Designing a minibinder against a DUF3786 domain

The target is a DUF3786 domain-containing protein from a Thermoprotei archaeon, with the sequence: MEYSIRYFRIAARFLGVARIDLHEVAGVLRGLGYAITAQLPPIRGFKVSIGGSGPIARKGNVVVDVNSDMMVIGVSALEPEECIGEFVIIEKAITSRIEALKKVYFYELLAEIEVKSDVKPMEFMKKVSSRNVIVEELSKALGEPLFVFGYRLAREGTSPEESEWVDIEVIPSPARPRSSLYIAIVYRSKEREKVLEKGKNIRNLINAIHKLVSSSNEYR

The starting design is a 63-residue minibinder: MKLTLNFEEVEALYRIARFLDDNYGDELTDREKEIIRFIDAVYRFFEENDPDGNQYLTIEAED

Computed backbone of the complex, before any changes:
């Protein structure tokens, strides 16, 4: 099985009502060797903080991003082991050094993968579309021929805003729709080790999804 | 009482601060220099870490 990880991120959403101060997080990351040069001098008579969202620091192939309003810190790198290793180091430093960020509410894995498919993805999706009443009725209502362009699976009995969530999307690759699948995985849990284990075993998860899609193309 | 400044507003203050420092630097008070250094540092932080203009500065008076 040939695949390429396009994006791999482990994140923590912190428990509490405070907003993350990006400058305070940057200070911790600087102590861990991240490339951050700007420092805010004190200014008498005022408390200052920096809020916002986006990437705030890099070290080699590792990128750290923060969303201060959502209280999220994410770590991304294309090598899962590197990403997870840096996430563990960063989480420990953040929770020990920043009082407002002592406790994590939940953890999240996000992975985006391109997989060379054993089946022709566009032709597979056309076969899945045949005899599908929903596709037929929506095509009629819109006045346009439609077909199924993928699968999207979610954890039964939950919704996307919850601390326990799974979302798996499998579509023909936008870049190579006739030869590759695109897989997007979101795995979220309050249990740190569940999220880290899914990340460590991402190759097995990719392989299982790919085999399931390949074996299911002869039904429905 | 909070003052919140986005990237564009910090950039405007930075340009004002640079103009004052470049042209009147020898005439500035210690407090004015302190404020200029602070604005310069915030702008550099935004420039380094906010390519999409999503960061903001919040300032509150100390109690």

The site centers on a target strand running from Phe46 to Gly51, the loop from Ala35 to Gly45 that leads into it, and nearby Leu22, His23 and Ile56. The binder's second strand pairs with the target strand through backbone hydrogen bonds, while its second helix lies across the neighboring side chains. All structures and outcomes here come from computer prediction, and none has been tested in the laboratory. Each trial mutates the working design, the best so far, and is compared with it.

The first trial changes binder Phe38 to Met, Phe46 to Tyr and Asn49 to Asp, and scores far below the starting design. In the original helix, Phe38 rests against target Pro41, Ile43 and Val48, Phe46 against target Ile50, and Asn49 against target Ile56. The variant cannot be placed reliably on the target. Adding a hydroxyl and a charge beside nonpolar groups may be costly, but the three effects cannot be separated.

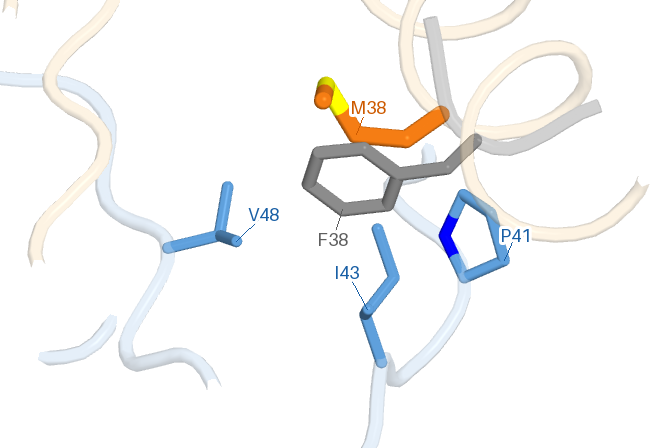
Binder Phe38 to Met near target Pro41, Ile43 and Val48, with the old side chain in gray, the new one in orange and target residues in blue. Here and below, any dashes link polar atoms that lie close in one sampled model; the discussion ignores those that don't recur across predictions.

Mutating binder Ala41 to Tyr, Val42 to Arg and Glu48 to Arg is predicted to be severely damaging. No dependable complex emerges. Ala41 and Val42 ordinarily sit against target Leu40, where larger residues may not fit, and arginine cannot accept the hydrogen bonds that Glu48 takes from target Thr37 and Ala38.

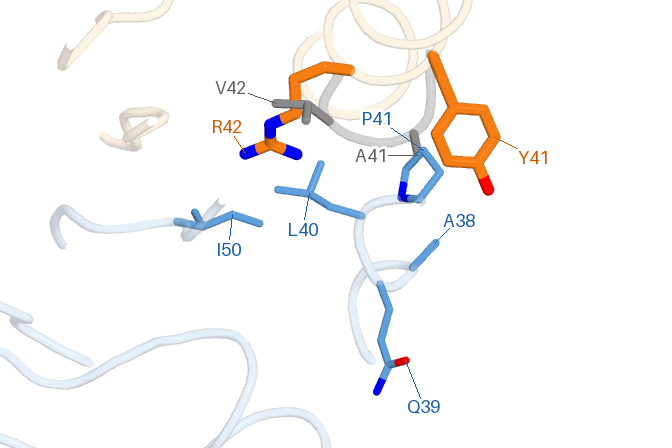
Binder Ala41 to Tyr and Val42 to Arg, beside target Ala38 to Pro41 and Ile50.

The next trial combines binder Glu9 to Asp, Val42 to Ala, Asn54 to Thr and Gln55 to Met, and scores level with the starting design. Position 9 makes no lasting contact. Thr54 adds hydrogen bonds to target Ser53, and Met55 touches target Leu22 and Ile50 as glutamine did, but Ala42 only grazes target Leu40. Gains and losses may cancel, and the mutations are not kept.

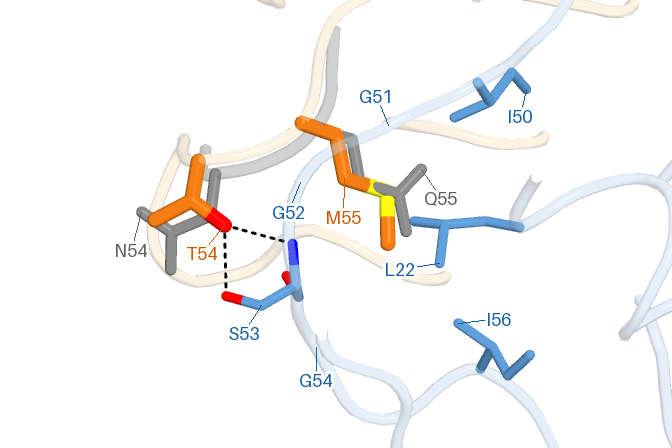
Binder Gln55 to Met and Asn54 to Thr, with target Leu22, Ile50 to Gly54 and Ile56.

Binder Asn49 to Val, made alone, scores above the starting design. Both side chains, at the end of the helix, meet target Ile56, but valine offers hydrocarbon where asparagine offered a polar amide. The better chemical match probably explains the gain, which comes even though binder Phe38 and Gln55 lose some contact. The Val49 variant becomes the working design.

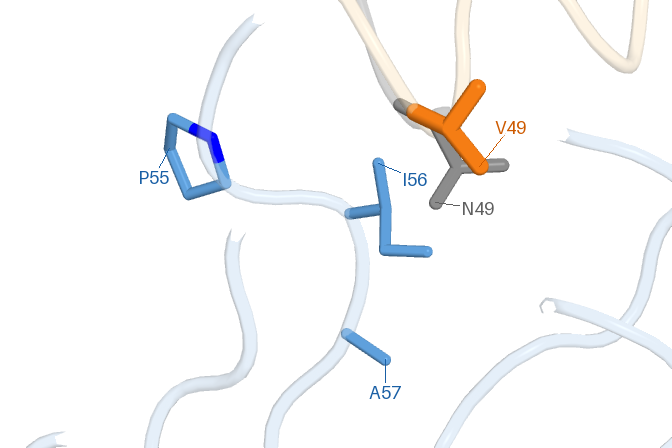
Binder Asn49 to Val beside target Pro55, Ile56 and Ala57.

Changing binder Phe46 to Leu is predicted to be damaging. Leucine still reaches target Ile50, so the contacts do not explain the decline. Its shorter, branched shape may fill the space less well, and Phe46 stays.

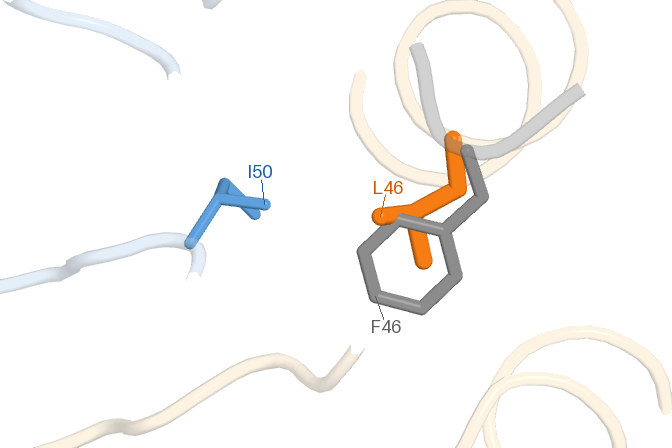
Binder Phe46 to Leu next to target Ile50.

With binder Lys33 to Arg, Phe45 to Glu, Glu48 to Ala and Tyr56 to Arg, the variant falls far below the working design. Its position on the target is uncertain. Lys33 has no regular partner, but Phe45 normally nestles among target Leu22, His23, Ala26, Ala38 and Ile50, a largely nonpolar pocket ill suited to a charge. The side chains that hydrogen bond to target Thr37 (Glu48) and Asp69 (Tyr56) are also replaced, leaving several plausible causes.

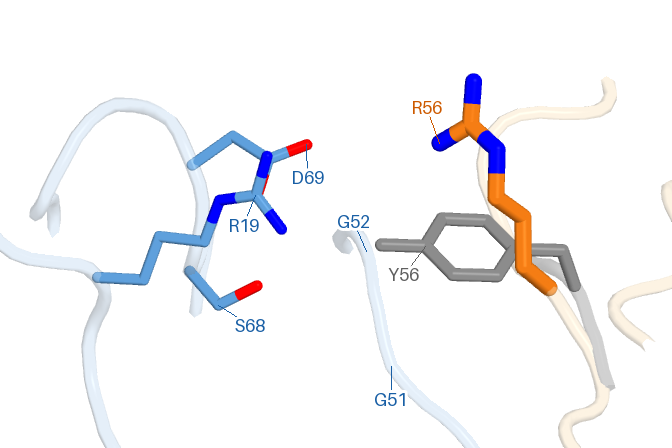
Binder Tyr56 to Arg among target Arg19, Gly51, Gly52, Ser68 and Asp69.

Binder Phe38 to Asp, Glu60 to Asn and Glu62 to Lys are together predicted to be highly damaging. The prediction settles on no convincing arrangement. Glu60 and Glu62 had bonded to target Lys47 and Gly45 through the backbone, which other residues could also do. Aspartate at 38 is the likelier culprit, since it would put a charge against target Ile43 and Val48.

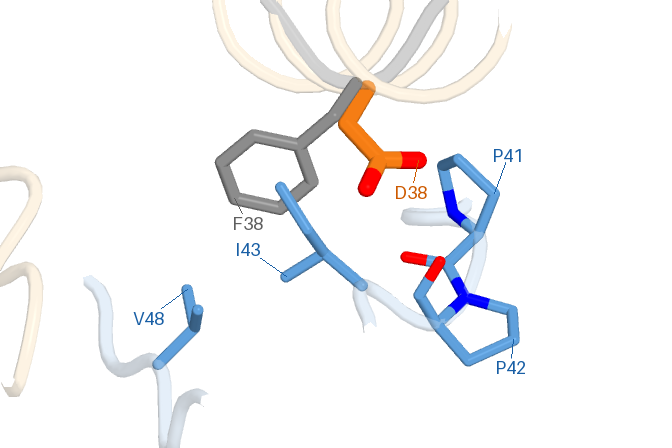
Binder Phe38 to Asp, with the variant overlaid on the earlier design's pose, near target Pro41, Pro42, Ile43 and Val48.

A trial of binder Glu48 to Met, Val49 to Glu and Tyr56 to His scores far below the working design. It yields no trustworthy structure of the complex. Methionine lacks the carboxylate that engages target Thr37, glutamate would bring charge to target Ile56, and histidine may be too short to reach target Asp69. Any of these could contribute.

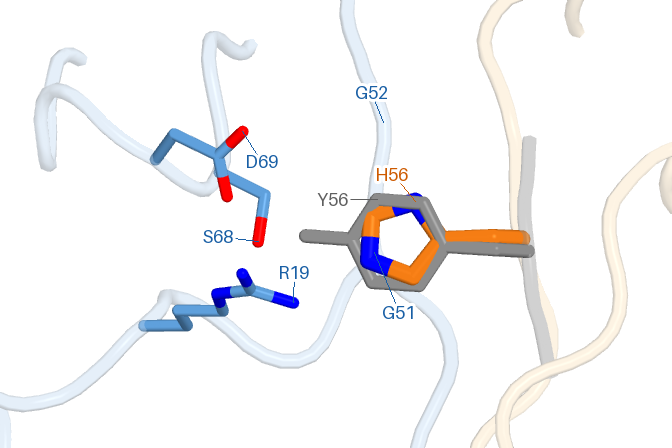
Binder Tyr56 to His, shown with target Arg19, Gly51, Gly52, Ser68 and Asp69.

Changing binder Arg31 to Asn, Leu57 to Phe and Glu60 to Asp also brings a large predicted loss. Arg31 had hydrogen bonded to the backbone of target Arg44, despite their like charges, while Leu57 lightly touched the target strand and Glu60 paired with it at Lys47. Aspartate is a poor strand former and phenylalanine may crowd the interface, but without a reliable model of the complex the cause is unresolved.

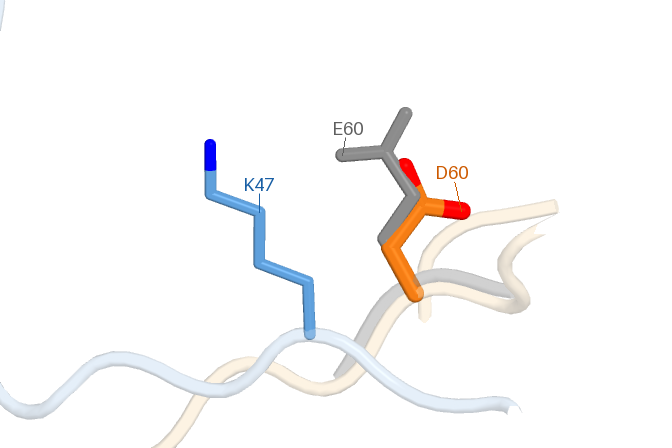
Binder Glu60 to Asp opposite target Lys47.

The combination of binder Arg37 to Asn, Asp50 to Leu, Ile59 to Leu and Ala61 to Glu is predicted to be advantageous. The clearest change is in the loop after the helix. Asp50 only brushed target Ser53, whereas Leu50 lies against target Leu22, Gly52, Ser53, Gly54 and Ile56. Leu59 adds target Val48 to its contact with target Phe46, and positions 37 and 61 keep their partners. Broader nonpolar coverage is a reasonable explanation, though no mutation is tested alone. All four enter the working design.

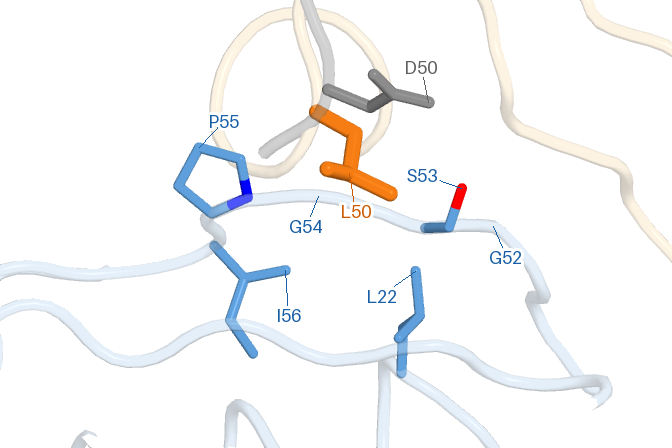
Binder Asp50 to Leu beside target Leu22 and Gly52 to Ile56.

Binder Val49 to Asn, Leu50 to Asp, Asn54 to Thr and Gln55 to Met give a variant that scores below the working design. Asn49 finds a hydrogen bond to target Thr37, Thr54 bonds to target Ser53, and Met55 reaches target Leu22. However, Asp50 gives up the leucine's broad contact, and binder Phe45 loses part of its pocket. The added bonds apparently do not repay the lost nonpolar packing.

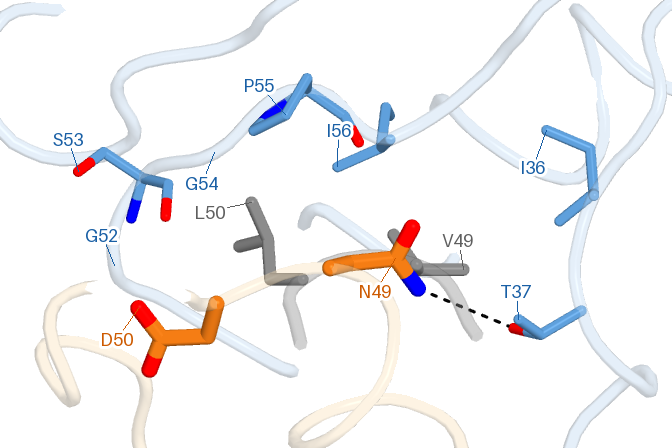
Binder Leu50 to Asp and Val49 to Asn, with target Ile36, Thr37 and Gly52 to Ile56.

Mutating binder Phe46 to Met, Asn54 to Ser and Gln55 to Ala scores above the working design. Met46 keeps the contact with target Ile50, Ser54 bonds to the backbone of target Ser53, and Ala55, like the glutamine, makes only glancing contact. Binder Tyr56 now also lies against target Gly52. These modest shifts do not clearly explain the gain, although smaller loop residues may settle more easily beside the target's glycines. All three mutations are carried forward.

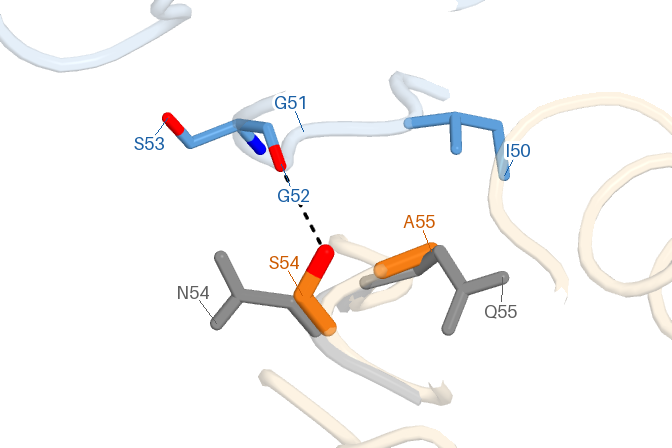
Binder Asn54 to Ser and Gln55 to Ala along target Ile50 to Ser53.

Binder Val49 to Thr, Ala55 to Leu, Glu60 to Gln and Glu62 to Met are jointly predicted to be damaging. The backbone bonds to target Lys47 and Gly45 survive, and Thr49 still meets target Ile56, though with a hydroxyl in place of a methyl. Leu55 presses against target Ile50 and Gly52, while binder Met46 loses target Ile50 and binder Phe45 loses target Leu22. The larger loop residue may be displacing the helix, and the set is dropped.

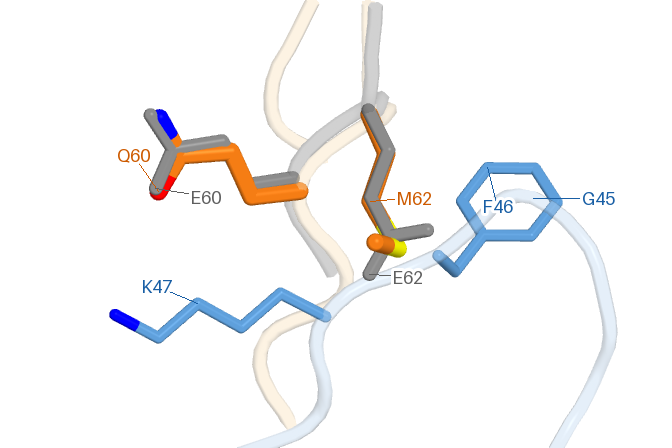
Binder Glu62 to Met and Glu60 to Gln, facing target Gly45, Phe46 and Lys47.

The variant with binder Phe45 to Tyr, Tyr56 to Arg and Leu59 to Ile scores below the working design. Tyr45 gains target Gln39 but loses target Leu22 and Ala26, as though its hydroxyl shifts the ring in the pocket. Arg56 forms a salt bridge with target Asp69, yet also sits near the positive target Arg19. Ile59 no longer reaches target Val48. A new salt bridge does not ensure a better design.

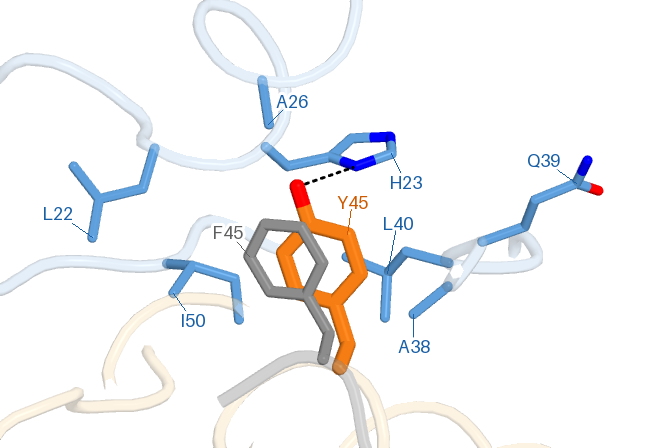
Binder Phe45 to Tyr amid target Leu22, His23, Ala26, Ala38, Gln39, Leu40 and Ile50.

Binder Glu48 to Leu, on its own, is predicted to be severely damaging. Glutamate lies against target Ile36 and Thr37, hydrogen bonding to the Thr37 side chain and the backbone of Thr37 and Ala38. Leucine merely touches target Ala38. The target loop probably needs a hydrogen bond acceptor here, which fits the earlier losses with arginine, alanine and methionine.

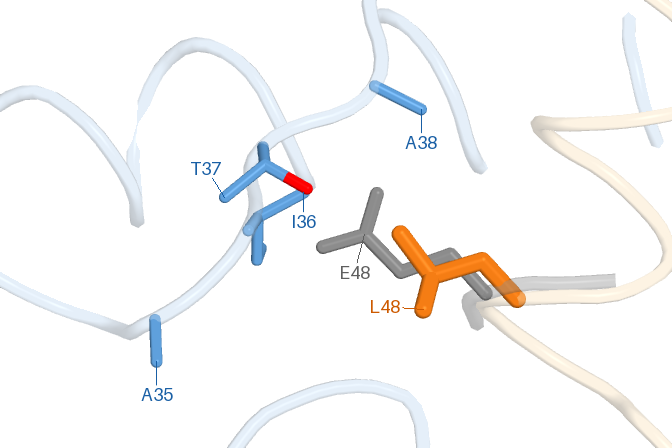
Binder Glu48 to Leu beside target Ala35 to Ala38.

Combining binder Val42 to Leu, Met46 to Phe, Glu48 to Ala and Tyr56 to Lys scores far below the working design. Leu42 and Phe46 retain target Leu40 and Ile50, respectively. Lys56 keeps the backbone bond to target Gly51 but loses the ring's packing and the bond to target Asp69. Ala48 makes no hydrogen bonds to the target loop, and the previous trial suggests that this could account for much of the loss.

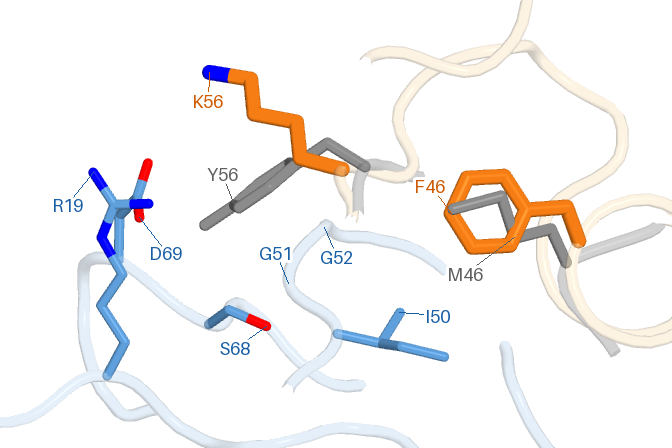
Binder Tyr56 to Lys and Met46 to Phe, with target Arg19, Ile50, Gly51, Gly52, Ser68 and Asp69.

The best design overall carries Asn37, Met46, Val49, Leu50, Ser54, Ala55, Leu59 and Glu61. It scores far above the start, and its interface is predicted with confidence. Its sequence is: MKLTLNFEEVEALYRIARFLDDNYGDELTDREKEIINFIDAVYRFMEEVLPDGSAYLTLEEED

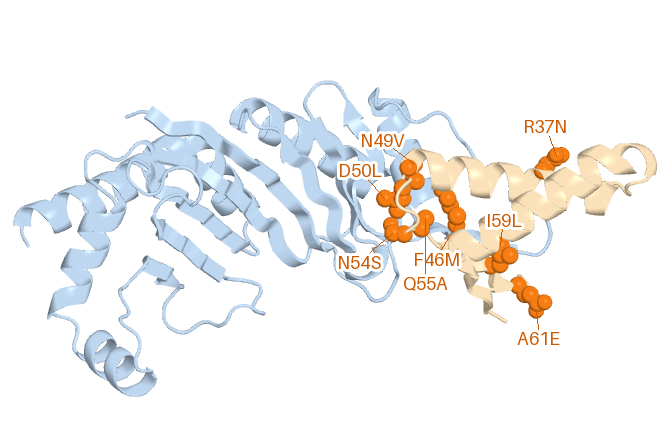
The final complex, with the target in pale blue, the binder in pale orange and side chains that differ from the start as orange spheres.

Against this target, the predictions favor a binder strand paired along target Gly45 to Gly51, beside a helix with a mostly nonpolar face. On that face they favor phenylalanine at binder 38 and 45, small residues at 41 and 42, and methionine or phenylalanine over leucine at 46. Binder Val49 and Leu50 cover target Ile56, and Leu59 meets target Phe46 and Val48. The best supported polar anchor is binder Glu48, bonded to target Thr37 and Ala38. Binder Tyr56, which reaches target Asp69, and Ser54 and Ala55 in the loop are also favored, although they are only tested alongside other mutations. The predictions argue against replacing Glu48, putting charges on the nonpolar face, or trading close packing for an extra hydrogen bond or salt bridge.